The surface this binder covers on an FkbM family methyltransferase from Campylobacterales is made of several β-strands, the helices beside them and their connecting loops. The binder is a miniprotein of 66 residues.

Target sequence: MGGGVLAFEAQERLYYALAGNIALNNYFNAKAIHGALGNPKTSNEYLEILIPDYTQKASFGSLELKQSDTREFIGQSPQQKERVAYIKLDDFDFKRLDLIKIDVEGMEKEVLLGAIEHIQAFKPILQIEIIKSNYEEISHILQDLDYKIFNLGLNILAIYKADPILNHIKNSNQ

Starting binder sequence: MSKYSFDPDDGLTVVVAGASKKPDKEIDELLKKLLEVKARERGKKSVEIVIPRAGKPIKTFFFAVN

Predicted complex (target, then binder):
């Protein structure tokens, strides 16, 4: 049995939970990296991100970040910030890449821009949550990469136009 | 950042950016189907893909059925 998953999580507390799930469940073919994927201008760039109020009601395993909510944090207590490495996916070496799943709460465009070389080389399936993103910008990038776009609720599924896997999606023209 | 090589043996390679907030059964079922096709194209009899999250992981098993 083979294959592998490389997972990136920018929020420190969520990263600990992610890494713990990998370790405690013996997923030896999965790795977690504490970092924000995107399109940094330099090789040692960091982002400052707000530490969300984890005491707000949320379902664990699907914890929502307040930055993507229409509500604002109003200073009932001092807001804290953390630094996280800002990482370009194109800086990683892969021998193959079959799927990129993107759910980064409004940074989806930056993740795509920082992965252009890998997308062009490997033509992976792309699944993108667009709740907090500009759909038009995302769709233009994907069309420029010769990807066919399927809208599935609040998600985009994108597949390279020449990928024969499209024959397994019968609603591609509807 | 130094280049990082990630090339697991004999299978599919998946990158996940961000912890999924909630499972989406429809998307996950479609992705599983598509990844099964990709594994079959490579002549694999089975592939396991785990999509880890802060909560319950999603396991996907693929069989290249003749």
């Amino acid at each position: 049995m083979g294959g592998g998953v490389l997972a990136f999580e920018a929020q420190e507390r969520l990263y600990y939970a992610l890494a713990g799930n990998i370790a405690l469940n013996n997923y030896f073919n999965a790795k977690a990296i504490h970092g924000a994927l995107g399109n940094p201008k330099t090789s040692n760039e960091y982002l400052e991100i707000l530490i969300p109020d984890y005491t707000q009601k949320a379902s664990f395993g699907s914890l929502e970040l307040k930055q993507s909510d229409t509500r604002e944090f109003i200073g009932q207590s001092p807001q804290q910030k953390e630094r996280v490495a800002y990482i370009k996916l194109d800086d990683f070496d892969f021998k193959r890449l079959d799927l990129i799943k993107i759910d980064v709460e409004g940074m989806e465009k930056e993740v795509l821009l920082g992965a252009i070389e890998h997308i062009q080389a490997f033509k992976p399936i792309l699944q993108i949550e667009i709740i907090k993103s500009n759909y038009e910008e995302i769709s233009h990038i994907l069309q420029d990469l010769d990807y066919k776009i399927f809208n599935l609720g609040l998600n985009i599924l994108a597949i390279y136009k020449a990928d024969p896997i499209l024959n397994h999606i019968k609603n591609s023209n509807q | 950042m130094s280049k990082y090589s990630f090339d697991p043996d004999d299978g599919l390679t998946v990158v996940v950016a961000g912890a999924s907030k909630k499972p989406d059964k429809e998307i996950d079922e479609l992705l599983k189907k598509l990844l099964e096709v990709k594994a079959r194209e490579r002549g694999k009899k089975s592939v396991e893909i785990v999509i880890p999250r802060a909560g319950k992981p999603i396991k996907t098993f693929f069989f290249a059925v003749n």

Both the structures and the changes in binding described here are computed, and none has been tested by experiment. Each step makes one or two replacements in the working design, the best binder so far.

Does a variant with Val16 to Thr and Ala54 to Val outperform the starting binder? Val16, in the binder's first strand, pairs its backbone with target Leu6 and Phe8 and rests on target Ala7, while Ala54, in a loop, makes a backbone hydrogen bond to target Asn21.

No, the two are predicted to perform alike. Thr16 keeps the pairing and leans on target Lys101, and Val54 trades the hydrogen bond for contact with target Leu14 and Leu18. Gains and losses may cancel, and neither replacement is kept.

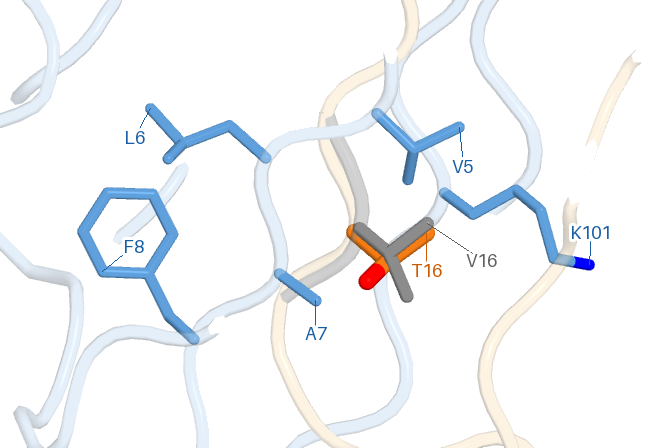
Binder Val16 to Thr near target Leu6, Ala7, Phe8 and Lys101, with the old side chain gray, the new one orange and target residues blue. In every panel, a dashed line is a polar contact in that particular model; the text counts only contacts that most of the models share.

Does Lys44 to Tyr favour or disfavour binding in the model? This lysine sits in a binder loop and has no lasting contact with the target.

It is predicted to favour binding. Tyr44 hydrogen-bonds to target Arg96, and removing a positive charge near that arginine may also help. Tyr44 enters the working design.

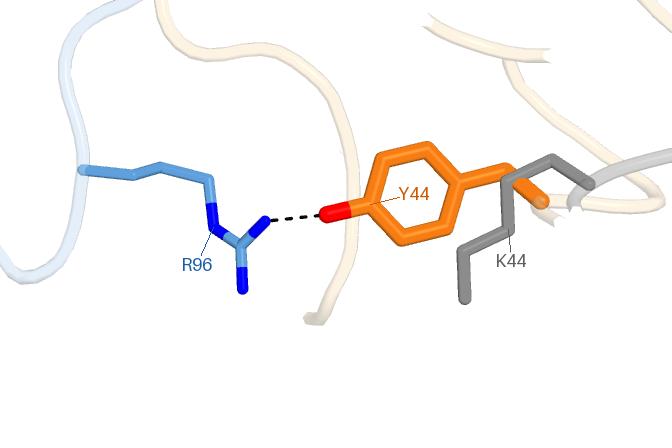
Binder Lys44 to Tyr beside target Arg96.

Is the binder expected to hold the target better with Val14 to Trp? This first-strand valine pairs its backbone with target Gly4 and Leu6 and lies against target Val5 and Leu99.

No, predicted binding is worse. Trp14 has the same partners, but neighbouring binder Thr13 loses touch with target Leu97. The large ring probably fits less comfortably than a compact, β-branched side chain, so Val14 stays.

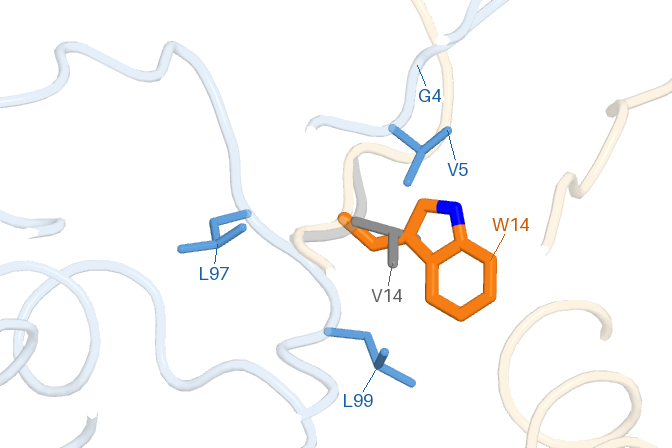
Binder Val14 to Trp among target Gly4, Val5, Leu97 and Leu99.

Are Pro8 to Val and Ala19 to Ile tolerated without loss of computed affinity? Both are in binder loops: Pro8 rests on target Gly3 and Gly4, and Ala19 touches target Leu18 and makes a backbone hydrogen bond to target Glu9.

Yes, with predicted affinity about unchanged. Val8 covers the same glycines, while Ile19 meets target Glu9 and Leu14 and bonds to the backbone of target Asp103. Losses elsewhere, including the salt bridge from binder Lys3 to target Asp93, may offset this. The pair is not carried forward.

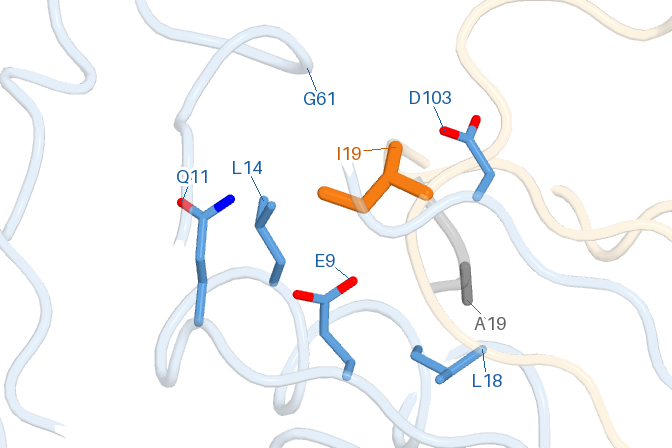
Binder Ala19 to Ile near target Glu9, Leu14, Leu18 and Asp103.

How do Lys3 to His and Pro8 to Leu affect the binder? Lys3 lies along target Asp91 and forms that salt bridge with Asp93, and Pro8 covers the two target glycines.

This variant is expected to underperform the working design. His3 only grazes target Asp91, and Leu8 leaves the glycines to brush target Lys31 and Phe94. A mostly uncharged histidine is a poor partner for aspartate, but either replacement could be responsible, and both are dropped.

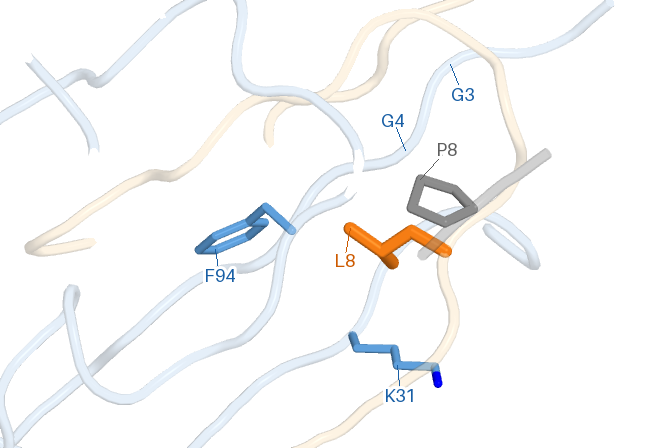
Binder Pro8 to Leu with target Gly3, Gly4, Lys31 and Phe94.

Does a variant with Asp10 to Thr and Ile27 to Tyr outperform the working design? Asp10, in a loop, bonds to the backbone of target Gly3 and forms a salt bridge with target Arg96. Ile27, in the binder's helix, nestles against target Gln127, Leu152 and Asn155.

No, it is predicted to underperform by a wide margin. Thr10 loses both interactions, and Tyr27 exchanges target Asn155 for Leu157 while binder Leu31 comes away from target Gln127. The lost charge pair and the bulkier helix residue are both plausible causes, and neither replacement is kept.

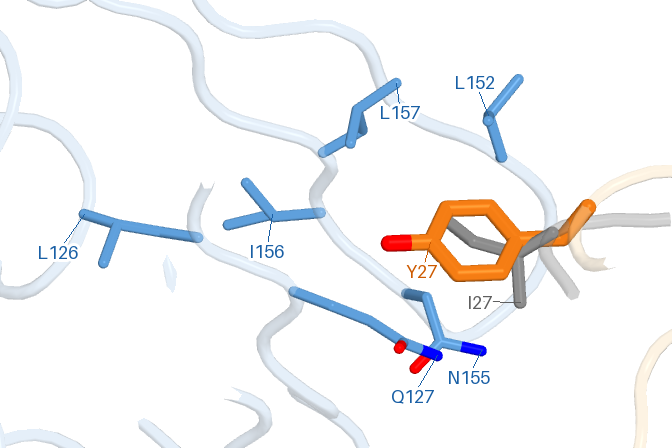
Binder Ile27 to Tyr near target Gln127, Leu152, Asn155 and Leu157.

Is predicted binding favoured or disfavoured by Lys33 to Ser? From the binder's helix, this lysine hydrogen-bonds to the backbone of target His168.

Binding is disfavoured in the model. Ser33 finds no stable partner, probably because it is too short to span the gap, and the bond from binder Tyr44 to target Arg96 also disappears. Lys33 stays.

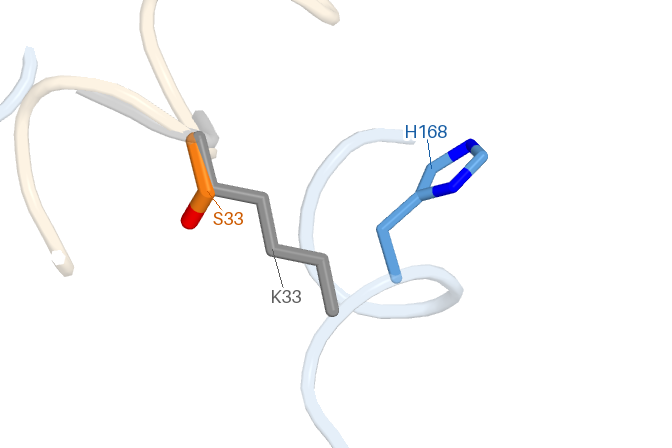
Binder Lys33 to Ser beside target His168.

Is the binder predicted to bind the target better with Val15 to Tyr and Gly55 to Gln? Binder Val15 pairs its backbone with target Leu99 and Lys101 and points into a hydrophobic pocket of target Phe8, Leu89, Phe94, Leu97 and Ile100. Gly55, in a binder loop, just brushes target Asn21.

No, computed binding is far worse. Tyr15 keeps the pairing and reaches target Leu37 but gives up Phe94 and Leu97, while Gln55 meets target Phe60. A large ring with a polar tip likely suits the pocket poorly, though the glutamine may share the blame. Both are discarded.

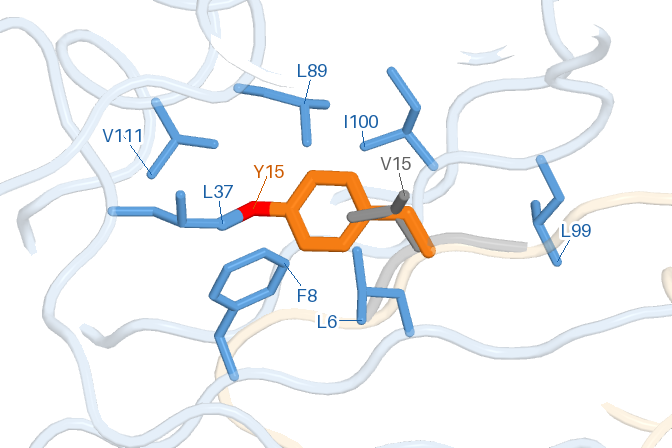
Binder Val15 to Tyr among target Phe8, Leu37, Leu89 and Ile100.

Is Val14 to Met tolerated without loss of modelled affinity? This is again the strand valine that lies against target Val5 and Leu99.

No, predicted affinity falls. Met14 keeps those contacts and the backbone pairing, so its own contacts do not explain the loss. Since tryptophan also fares worse, the position seems to prefer a short side chain that favours a strand, and valine remains.

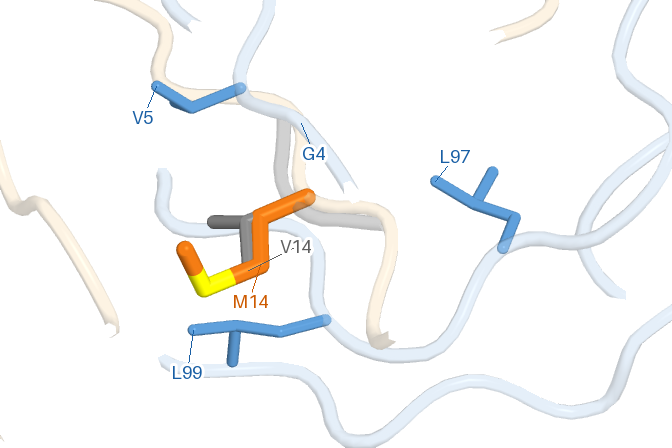
Binder Val14 to Met among target Gly4, Val5, Leu97 and Leu99.

What does Phe6 to Leu do to the binder? This loop phenylalanine spreads over target Gly4, Val5, Leu6, Lys31 and Phe94, and its backbone bonds to that of target Asp93.

The variant is expected to fall short of the working design. Leu6 of the binder still touches target Gly4, Val5 and Leu6 but loses the rest. The broad ring probably bridges two stretches of the target that leucine cannot span, so Phe6 is retained.

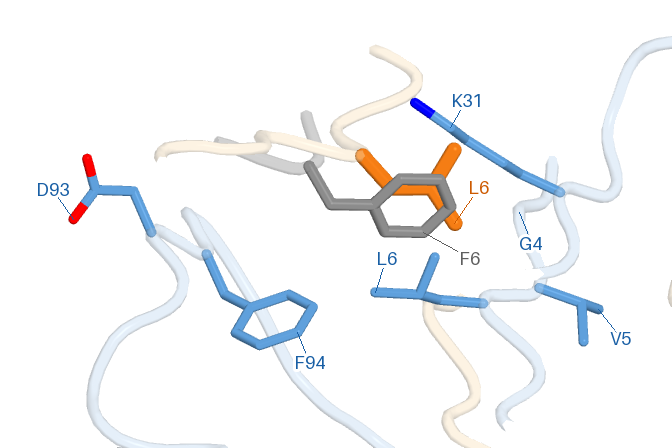
Binder Phe6 to Leu with target Gly4, Val5, Leu6, Lys31, Asp93 and Phe94.

Does a variant with Ser2 to Pro and Lys59 to Trp outperform the working design? Both are binder loop positions, where Ser2 has no regular partner and Lys59 only skims target Tyr27.

Yes, it is predicted to outperform it. Trp59 settles against target Glu9, Leu14 and Leu18 and hydrogen-bonds to the glutamate, while Pro2 makes no lasting contact. An indole offers both a hydrophobic face and a hydrogen-bond donor, which seems to suit this patch, although this step alone cannot divide the credit. Both replacements join the working design.

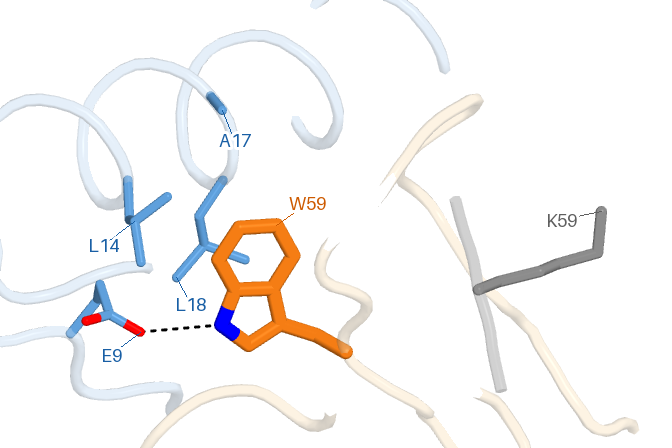
Binder Lys59 to Trp near target Glu9, Leu14, Ala17 and Leu18, with the old binder laid onto the new pose.

Do Ala19 to Leu and Lys22 to Glu favour or disfavour modelled binding? In this binder loop, Ala19 now makes only glancing contact with target Glu9 and Asp103, and Lys22 has no consistent partner.

They are predicted to disfavour it. Leu19 reaches target Leu14 and Glu22 stays unengaged, but the hydrogen bonds from binder Ser20 to target Asp103 and from binder Trp59 to target Glu9 are lost. Added bulk or negative charge may disturb this acidic region, though isoleucine at position 19 is tolerated in the earlier pair, before Trp59 is present. Neither replacement is kept.

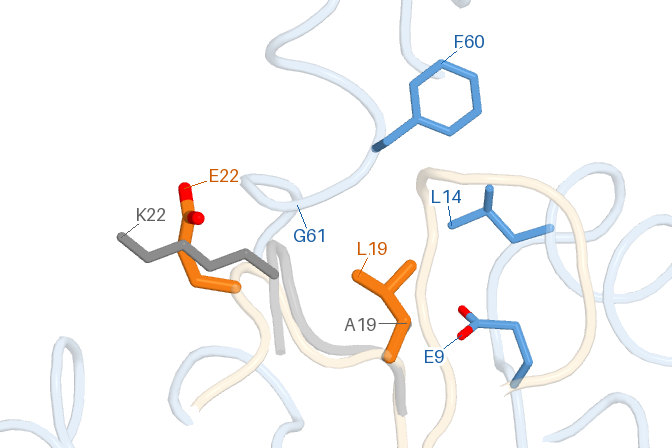
Binder Ala19 to Leu and Lys22 to Glu with target Glu9, Leu14, Phe60 and Gly61.

Is the binder expected to bind better with Val15 to Arg? The valine occupies the pocket around target Phe8, Leu89 and Ile100.

No, modelled binding is far worse, and the binder shifts on the target. Arg15 leaves the pocket and its original backbone partners, forming a salt bridge with target Asp103 close to the like charge of target Lys101. That bridge apparently cannot repay the lost hydrophobic packing, and Val15 stays.

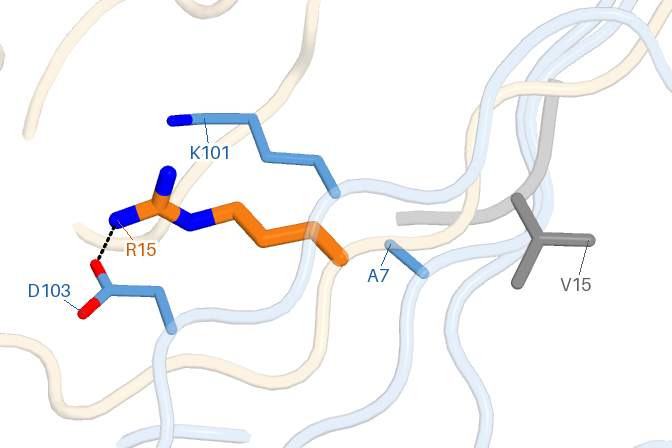
Binder Val15 to Arg near target Ala7, Lys101 and Asp103, with the old binder laid onto the new pose.

Can Trp59 to Lys be made without loss of computed affinity? The binder's tryptophan covers target Leu14 and Leu18 and bonds to target Glu9.

No, predicted affinity drops sharply. Lys59 returns to a faint contact with target Tyr27. Because Pro2 is still present, this step isolates the tryptophan and points to it as the source of the pair's gain. Trp59 stays.

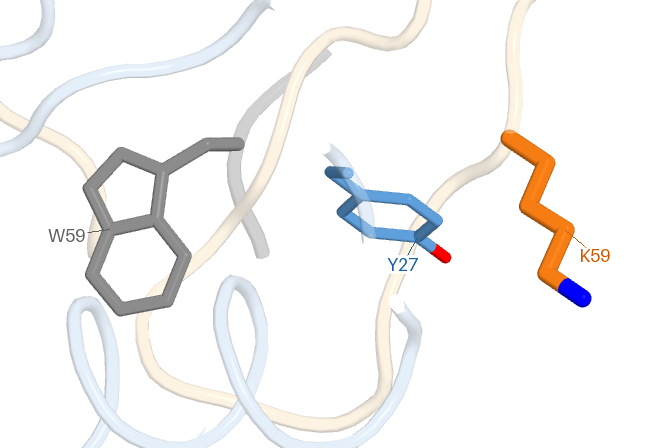
Binder Trp59 to Lys with target Tyr27, the old binder laid onto the new pose.

How does Pro57 to Ser affect the binder? This loop proline leans on target Leu14.

The variant is expected to outperform the working design. Ser57 still touches that leucine, and farther along, binder Ala64 and Val65 gain contact with target Gly2 and Met1. The local contacts offer no clear explanation, though a more flexible loop may let the end of the chain settle. Ser57 is carried forward.

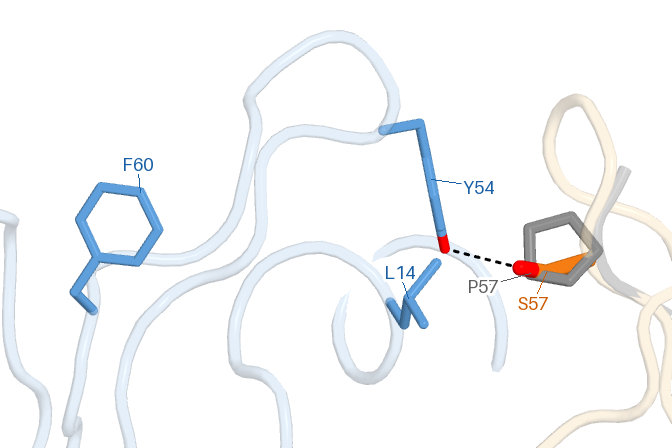
Binder Pro57 to Ser near target Leu14, Tyr54 and Phe60.

Does the Phe61 to Thr variant outperform the working design? Phe61, in the binder's third strand, presses against target Val5, Ala7 and Ile22.

No, it is predicted to underperform badly. Thr61 keeps no lasting hold on the target, probably because it is too small to fill the hydrophobic space the ring vacates. Phe61 is retained.

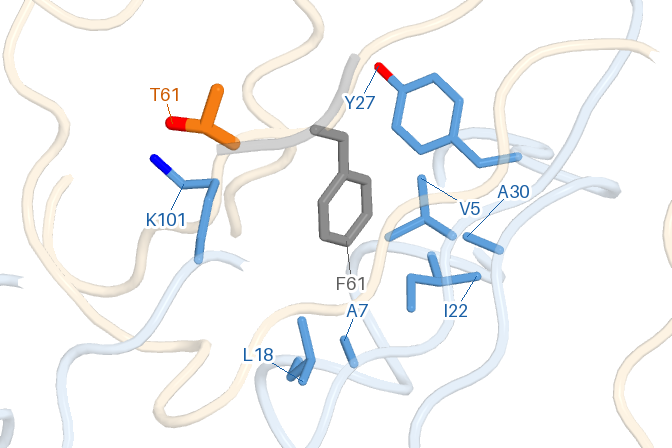
Binder Phe61 to Thr among target Val5, Ala7, Leu18 and Ile22.

The best design overall therefore carries Ser2 to Pro, Lys44 to Tyr, Pro57 to Ser and Lys59 to Trp, and it is predicted to bind far better than the starting binder.

Final binder sequence: MPKYSFDPDDGLTVVVAGASKKPDKEIDELLKKLLEVKARERGYKSVEIVIPRAGKSIWTFFFAVN

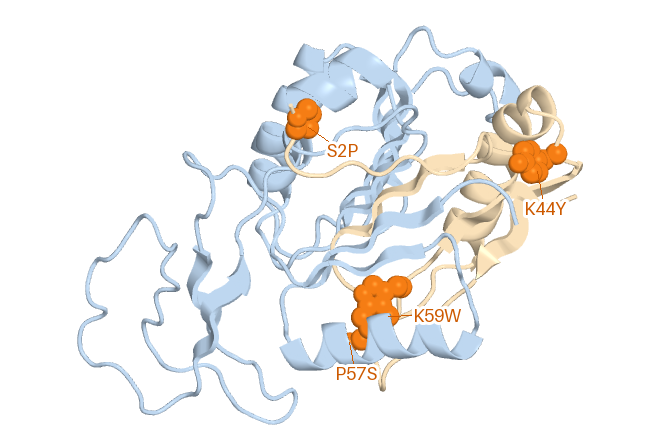
The whole final complex, with the target pale blue, the binder pale orange and the side chains that differ from the start as orange spheres.

What, then, does this target want from a binder? The predictions favour a strand, binder Leu12 to Ala17, that pairs with target backbone on both sides and carries compact valines at positions 14 and 15. Around it they favour aromatic binder residues: Phe6 reaching target Phe94, Phe61 over target Val5, Ala7 and Ile22, and Trp59 against target Glu9, Leu14 and Leu18. They also prefer tyrosine to lysine at binder position 44, serine to proline at 57, and lysine to serine at 33, in a helix whose hydrophobic face lies on the target.

What they argue against is bulk or charge at the two strand valines, smaller side chains in place of the phenylalanines, and lysine in place of the tryptophan. Less certainly, because those replacements come in pairs, they also favour leaving binder Lys3, Asp10 and Ile27 as they are.